The target is a phosphoribosyltransferase from Alphaproteobacteria, possibly one domain of it: MSAVPDLAPPPYRIALPTGRLTIRVDHSRWPLEALCDFAARENPKRGYLVVSRVLGRHLPARPSVMRRSVRDLASAIPVDLPGPVLVIGLAETAVCLGQTLHEEWQRQTGREDAGFIHSTRQRVDAPLLCRFEEPHSHASAHLIYRPQFDALACPRSLVIVDDEISTGTTVRNLAAALIAEWPQVERVVVATLTDWTAGTKRWTVMPRPTEVVSLLRGQLDWTPATDHQVDPGFEARAGSLGTMPTHVNHGRLGRSDSPDTLPVEPLPDGTDPLRIIGTGEFTYLPFRLAERLEAEGRDVVVQATSRSPARIGGAMATKLCFGDNYDTGVANYLYNADAADGRRNWICHETPIASVDPALISALDATILGWR

The starting design is a 67-residue minibinder: SSSEDSPGDSPELKRARKVVKQLADLKEKLLQVIYAGKPDSEEAEALRKEIFEKVDEMEELQEIMRR

Predicted structure:
């Protein structure tokens, strides 16, 4: 007979128009409520979206909070990984996260043998390393190009970064593809904000010893509503790759440094509160600009455009829909950016000067800042 | 807010909008307590309990409105 009652905290419950989430937190360094909120989506198999509070994409995030989340995540990565170490950010959501994680891990460890690359949906005239697909994505495949620096031509460790891990299938498939190209890889680390894999069985089939590090590990139980309604505006598109020139490399072709460059245009004067808006895969340099402004005393939040259609409700209070600035024909969205909220809006892009949809500019009365 | 309601809205729809606003306010208060370094405090737990109660109310309203 059991003599010890186990007083577990009650699970978190999230009510969405599409159903109910029940969440049990197994282990956390950050409270669930500080890491994410939840929205409904029109996917018949998964009617919810995990929406990060620290990613700086769908929900506004302060640069200092984003930095602190990455600092804490980096501290969980083993310091003694065999070098060289390649940090790989999965676009779009883990470009800024992965690049900041590379920066923080190097700063914390003093290592000089690490580099960063992110996956991309952009064709570039450069040697391709691999191509992979994500489950449940209506977007094009991901591309990873061969890093353009000799120090990381033969990595011995990989750090694969994604904002959340649900099944682990994408990470496993990516690791397998990379290790086929780099059989000398000895260690894999999977770094994520939230790990929802419900244990480690997925990780036992990895091609190399693999450690998962996160700010929160837990379990999601989804109960769909019996009469859910499909959003008639739900959009699914076959994968269509964009095109980017080879000289525009903020991380897509690999970097060993942590760039902190400014846009070509002069920054507007003023002291108004700001919203700094990254576009698509271009999110790290906008974040670094936002950090500089916050350090100078400005009231700044960070957000970015998204390819993910979501319903209004839950974490998504407002939605703008507009054309993709990478000219892919895929609809883009900006959530939770209200032009009347007293913030000045700065849209940051790596694409041609006139690429940002005028409808988005007009809706936000935005300043457009380009990097070249 | 009263500007969002219309004369044809059901009482359940009006309540649901109020609950959404109350949840948003409670979540914001909880975030401020967490960012102040007190995520496991009595204040944080009281806010979590209030949030649970509002979630229960929202689930009840959603079930009624589906019928």
């Amino acid at each position: 007979m059991s003599a010890v009652p186990d007083l577990a905290p009650p699970p978190y419950r999230i009510a969405l128009p599409t159903g109910r989430l029940t969440i049990r937190v197994d282990h956390s360094r950050w409270p669930l409520e500080a890491l994410c909120d939840f929205a409904a989506r029109e996917n018949p198999k998964r009617g919810y979206l995990v929406v990060s509070r620290v990613l700086g994409r769908h929900l506004p995030a302060r640069p200092s909070v984003m930095r602190r989340s990455v600092r804490d995540l980096a501290s969980a990565i083993p310091v003694d990984l065999p070098g060289p170490v390649l940090v790989i950010g999965l676009a779009e959501t883990a470009v800024c996260l992965g690049q900041t994680l590379h920066e923080e891990w190097q700063r914390q460890t003093g290592r000089e043998d690490a580099g960063f690359i992110h996956s991309t949906r952009q064709r570039v005239d450069a040697p391709l390393l691999c191509r992979f697909e994500e489950p449940h994505s209506h977007a094009s495949a991901h591309l990873i190009y061969r890093p353009q620096f000799d120090a990381l031509a033969c990595p011995r460790s990989l750090v694969i970064v994604d904002d959340e891990i649900s099944t682990g299938t994408t990470v496993r498939n990516l690791a397998a593809a990379l290790i086929a190209e780099w059989p000398q890889v000895e260690r894999v680390v999977v770094a994520t904000l939230t790990d929802w894999t419900a244990g480690t069985k997925r990780w036992t089939v990895m091609p190399r010893p693999t450690e998962v590090v996160s700010l929160l590990r837990g379990q999601l139980d989804w109960t769909p509503a019996t009469d859910h309604q499909v959003d008639p505006g739900f959009e699914a598109r076959a994968g269509s790759l964009g095109t980017m020139p080879t000289h525009v490399n903020h991380g897509r072709l690999g970097r060993s440094d942590s760039p902190d460059t400014l846009p070509v245009e002069p920054l507007p004067d003023g002291t108004d509160p700001l919203r700094i808006i990254g576009t698509g895969e271009f999110t790290y340099l906008p974040f670094r600009l936002a950090e500089r402004l916050e350090a100078e005393g400005r009231d700044v939040v960070v957000q970015a455009t998204s390819r993910s259609p979501a319903r209004i409700g839950g974490a998504m209070a407002t939605k703008l829909c507009f054309g993709d600035n990478y000219d892919t024909g895929v609809a883009n969205y900006l959530y939770n950016a209200d032009a009347a909220d007293g913030r000045r809006n700065w849209i940051c892009h790596e694409t041609p000067i006139a690429s940002v949809d005028p409808a988005l500019i007009s809706a936000l009365d935005a300043t457009i800042l380009g990097w070249r | 807010s009263s500007s969002e309601d219309s004369p044809g809205d059901s009482p359940e729809l009006k309540r649901a909008r109020k609950v959404v606003k109350q949840l948003a306010d409670l979540k914001e208060k909880l975030l401020q307590v967490i960012y102040a370094g007190k995520p496991d405090s009595e204040e944080a737990e009281a806010l979590r309990k209030e949030i649970f109660e509002k979630v229960d109310e929202m689930e009840e309203l959603q079930e009624i409105m589906r019928r």

The binder's two helices cover neighboring patches. Helix 1 meets target P31, E33, A34, D37, R53 and V65, while helix 2 mainly follows the target strand carrying R13 and A15, reaching P17 and R20. All structures and binding outcomes here come from prediction, not measurement. Each mutant is made from, and compared with, the best design so far, called the baseline.

## Positions 34 and 52

What happens when I34→E and F52→D put two acids on the binder? I34 rests against target P31 and E33, while F52 only grazes target P11 and R13.

Computed binding goes down sharply, and the model finds no reliable placement for the mutant. Repulsion between the new E34 and target E33 is a plausible cause, though either mutation could contribute.

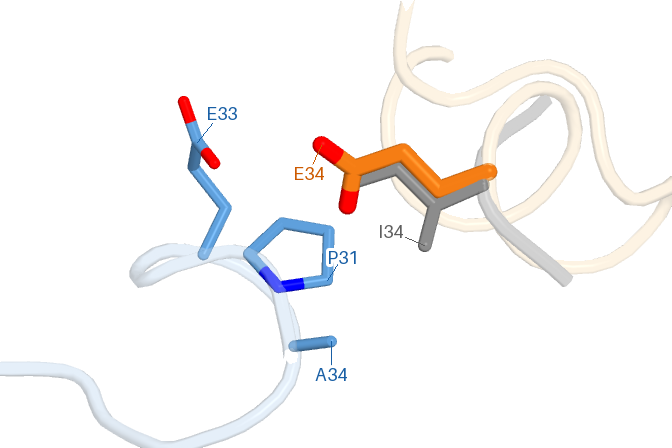
I34→E is overlaid on the baseline pose near target P31, E33 and A34, with the old side chain gray, the new one orange and target residues blue. Dashes in these pictures mark polar contacts in a single prediction; some don't hold up in repeat predictions, and the text doesn't count them.

## Positions 35 and 39

How does the binder fare with Y35→F and P39→F? Y35 on helix 1 touches target V65, and P39, in the following loop, touches target P31.

The pair is predicted to destabilize the complex greatly, leaving no dependable pose. The tyrosine hydroxyl may matter, or the loop may need proline's rigidity.

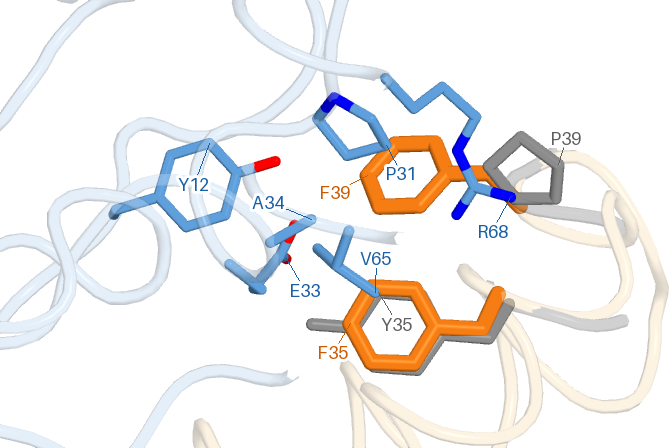
Y35→F and P39→F are superimposed on the baseline pose, with target P31, A34 and V65.

## Positions 30 and 52

What if L30→Q accompanies F52→D? Binder L30 lies against target E33, and F52 brushes target P11 and R13.

Predicted affinity decreases, and the binder's position becomes uncertain. Both mutations remove hydrophobic surface, which may loosen packing. The drop is smaller than with I34→E and the same F52→D, suggesting that I34→E costs more than L30→Q.

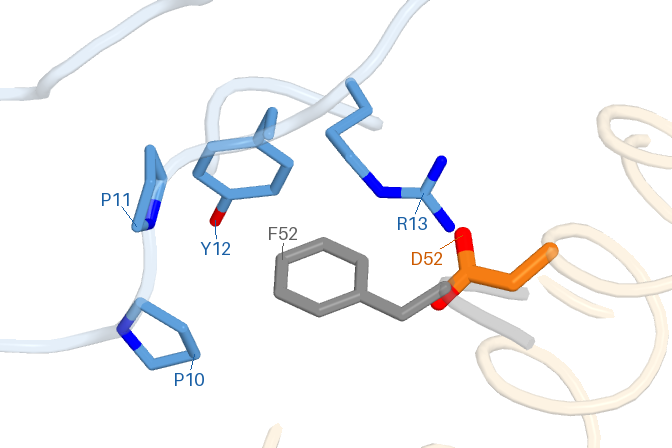
F52→D is shown with target P10, P11, Y12 and R13.

## Positions 35 and 62

What do Y35→A and Q62→M do together? Binder Y35 contacts target V65, while Q62 on helix 2 scarcely reaches target A15, L16 and P17.

By the model, this mutant is far less likely to bind, and no clear bound arrangement emerges. Losing the aromatic ring against V65 could explain that, but methionine's own effect is unknown.

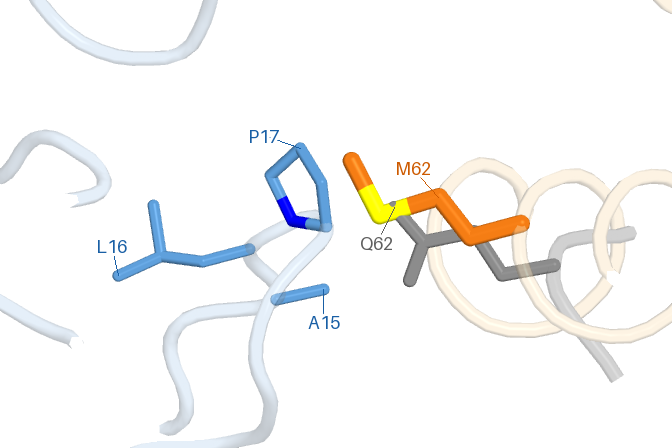
Q62→M appears beside target A15, L16 and P17.

## Positions 27 and 52

How does the complex respond to K27→R and F52→G? Binder K27 forms a salt bridge with target D37, and F52 lightly touches target P11 and R13.

The combination is expected to hurt, and its contacts cannot be assigned reliably. Arginine keeps the charge but may fit differently, and flexible glycine may weaken helix 2.

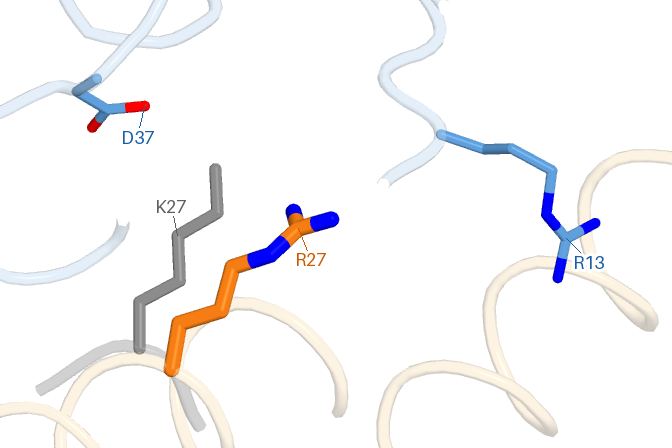
K27→R is drawn with target R13 and D37.

## Positions 48 and 52

What follows from R48→K with F52→E? Binder R48 makes a salt bridge to target E33, and F52, a helical turn away, skims target P11 and R13.

Computed binding goes down, with no trustworthy pose. Lysine may pair with E33 less well than the longer arginine, or the loss of the F52 ring may be responsible.

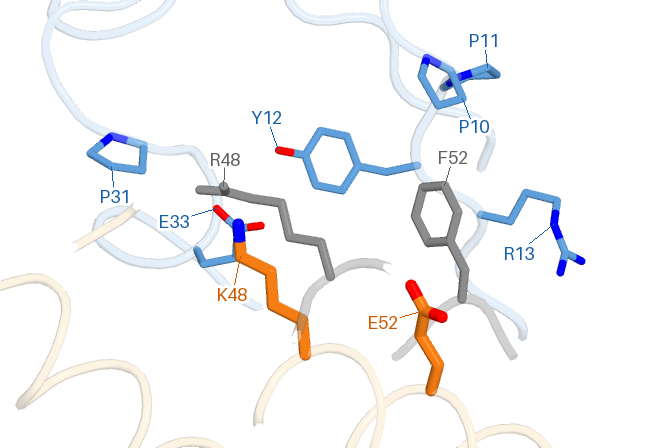
R48→K and F52→E are shown with target P11, R13, P31 and E33.

## Position 52

What does F52→P do alone? The binder's phenylalanine sits within helix 2, in marginal contact with target P11 and R13.

The mutation is predicted to destabilize the complex, and the model cannot place the binder with confidence. Proline lacks the backbone NH that a helix uses for hydrogen bonding. Still, every mutant replacing F52 has fared worse, so the ring itself may matter. The starting design remains the baseline.

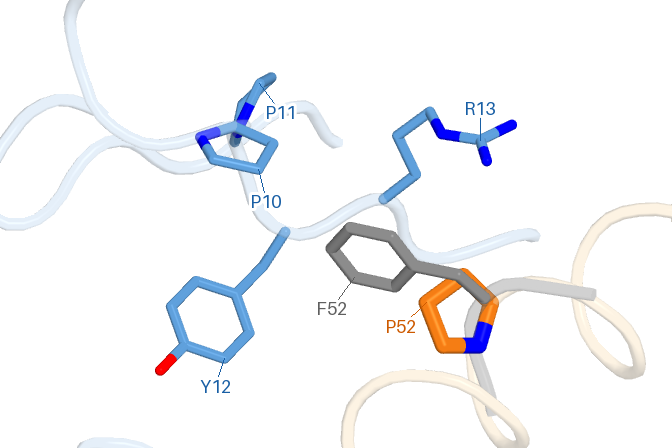
F52→P is seen alongside target P10 through R13.

## Position 62

What is the effect of Q62→W? The binder's glutamine makes only glancing contact with target A15, L16 and P17.

Predicted affinity increases, and this mutant becomes the baseline. W62 settles against target L16 and P17, where the strand runs into a loop. A broad aromatic ring probably covers this nonpolar patch better than a polar amide does.

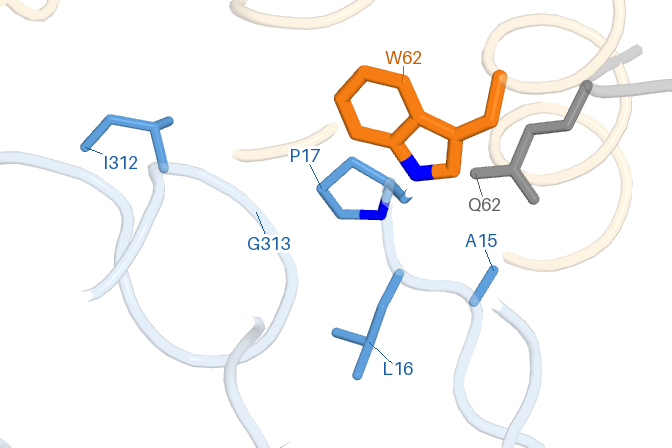
Q62→W is shown among target A15, L16, P17, I312 and G313.

## Positions 23 and 62

How do two tyrosines, L23→Y and W62→Y, compare with the baseline? Binder L23 has no consistent target contact, and W62 lies on target L16 and P17.

Computed binding goes up markedly, and both mutations are carried forward. Y23 hydrogen-bonds to target D37 and presses against D37 and G314, while Y62 covers target A15 as well as L16 and P17. Tyrosine's reach and hydroxyl seem suited to the acidic partner at 23, and its smaller ring may fit better at 62. The gain cannot be assigned to either alone.

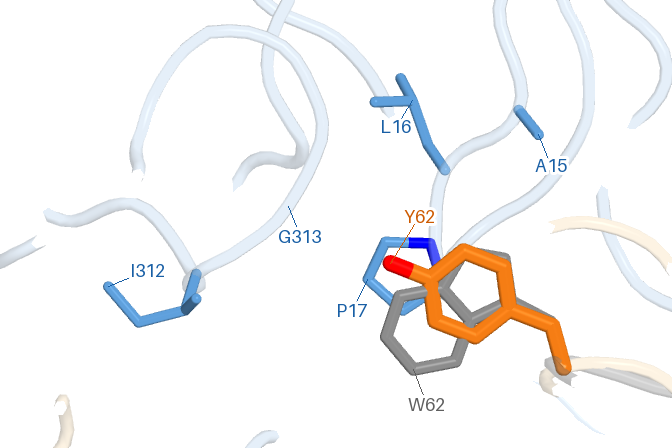
W62→Y is drawn with target A15, L16, P17, I312 and G313.

## Positions 56 and 62

What if D56→Y is paired with Y62→W? Binder D56 forms a salt bridge with target R13, and Y62 spans target A15, L16 and P17.

Predicted affinity decreases steeply, so the baseline stands. Y56 finds no lasting partner, and binder Y23 loses its packing against target D37. W62 still touches all three target residues and adds a hydrogen bond to the A15 backbone. The lost salt bridge is a likely cause, although the return to tryptophan may also cost something.

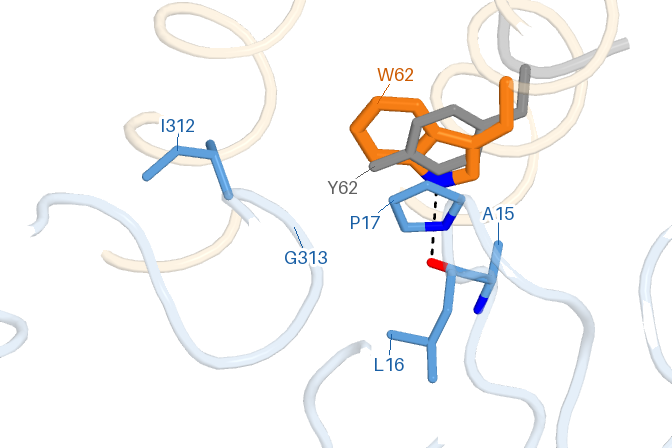
Y62→W appears with target A15, L16, P17, I312 and G313.

## Positions 55 and 58

What comes of the conservative swaps V55→I and M58→L? Binder V55 sits against target R13 and I14, and M58 just reaches target A15.

The pair is predicted to stabilize the complex and joins the baseline. Both new residues keep the same contacts, while binder I34 regains packing against target E33. The local contacts do not explain the gain; a snugger isoleucine or a less flexible leucine might.

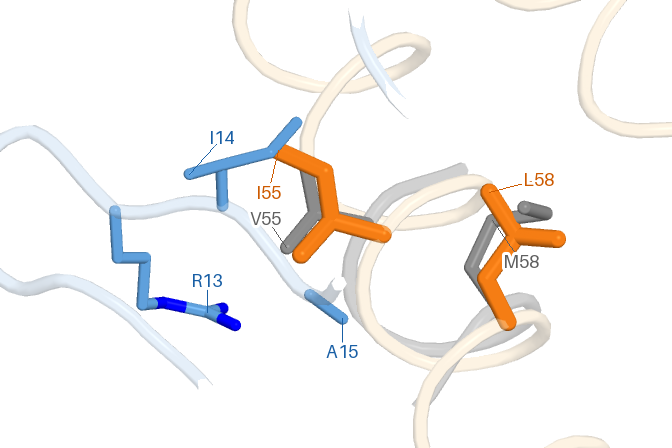
V55→I and M58→L are shown beside target R13, I14 and A15.

## Positions 30 and 48

How do L30→I and R48→A affect the interface? Both original binder residues meet target E33, L30 through packing and R48 through a salt bridge.

The model makes this mutant much less likely to bind and gives it no settled pose, so it is set aside. Alanine cannot form the salt bridge, which probably matters, and isoleucine's branch near the backbone may also disturb packing.

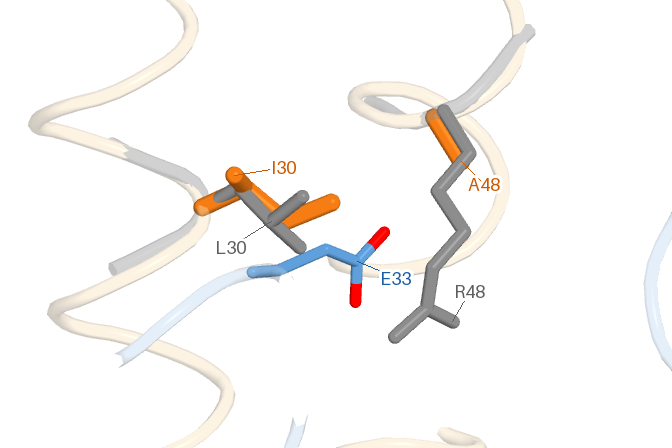
L30→I and R48→A are overlaid on the baseline pose beside target E33.

## Positions 23 and 27

What happens with Y23→F and K27→S? Binder Y23 contacts target I14, D37 and G314 and hydrogen-bonds to D37. Binder K27 forms a salt bridge with that same aspartate, though it lies near the target's positively charged R53.

These mutations are expected to hurt badly and are not kept. No reliable pose remains. Removing both polar links to D37 likely outweighs any relief from repulsion by R53.

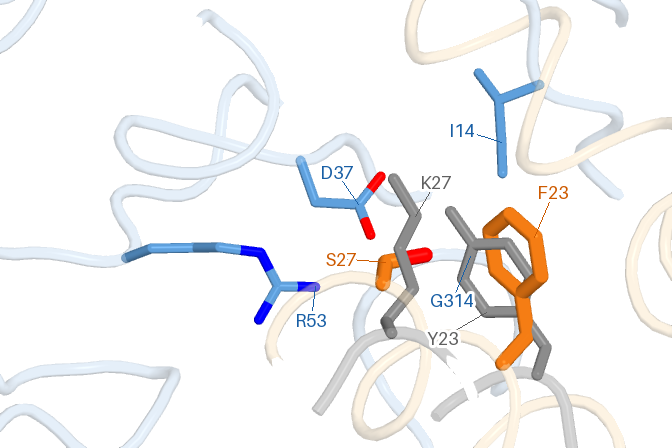
Y23→F and K27→S are superimposed on the baseline pose with target I14, D37, R53 and G314.

## Positions 59 and 62

What results from E59→D with Y62→Q? Binder E59 touches target A15 and forms a salt bridge with target R20, while Y62 covers target A15, L16 and P17.

Computed binding goes down a long way, and the baseline is unchanged. D59 forms salt bridges with target R13 and R20, but Q62 merely grazes R20. The binder shifts: its I34 and P39 gain contact with target P31 and its I55 with target A15, while its S3 leaves target I312 and T318 and its V20 leaves target G313. Losing the ring at 62 plausibly outweighs the new contacts, though the shorter acid may share the blame.

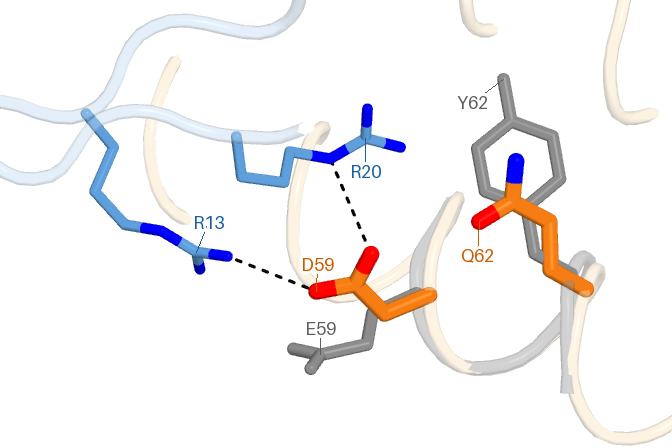
E59→D and Y62→Q are shown with target R13 and R20, with the baseline binder laid onto the new pose.

## The resulting design

The best design overall carries L23→Y, V55→I, M58→L and Q62→Y, and has a confidently modelled interface and much higher predicted affinity than the start: SSSEDSPGDSPELKRARKVVKQYADLKEKLLQVIYAGKPDSEEAEALRKEIFEKIDELEELYEIMRR

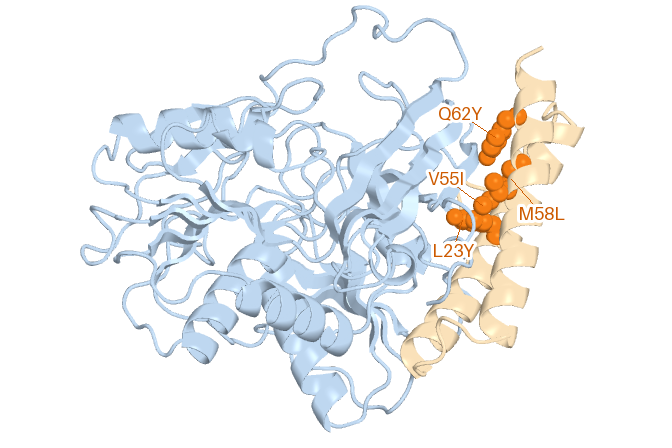
The whole final complex has the target in pale blue, the binder in pale orange and side chains that differ from the start as orange spheres.

What does this target want from a binder? On helix 2, the predictions favor an aromatic ring at 62 over target A15, L16 and P17, with tyrosine in the best design. They also favor nonpolar F52, I55 and L58 along the target strand, acids at 56 and 59 facing target R13 and R20, and arginine at 48 for target E33. Binder R66 hydrogen-bonds to the target backbone at L16 and P17, but is untested.

On helix 1, the predictions favor tyrosine at 23 and lysine at 27 around target D37, and hydrophobic L30, L31, I34 and Y35 against the target surface formed by E33, A34 and V65.

They disfavor an acid at 34 beside target E33, the removal of salt bridges, the loss of the ring at 35 or 62, and an acid, glycine or proline at 52. Only binder positions 52 and 62 are mutated singly, so the other preferences are less certain.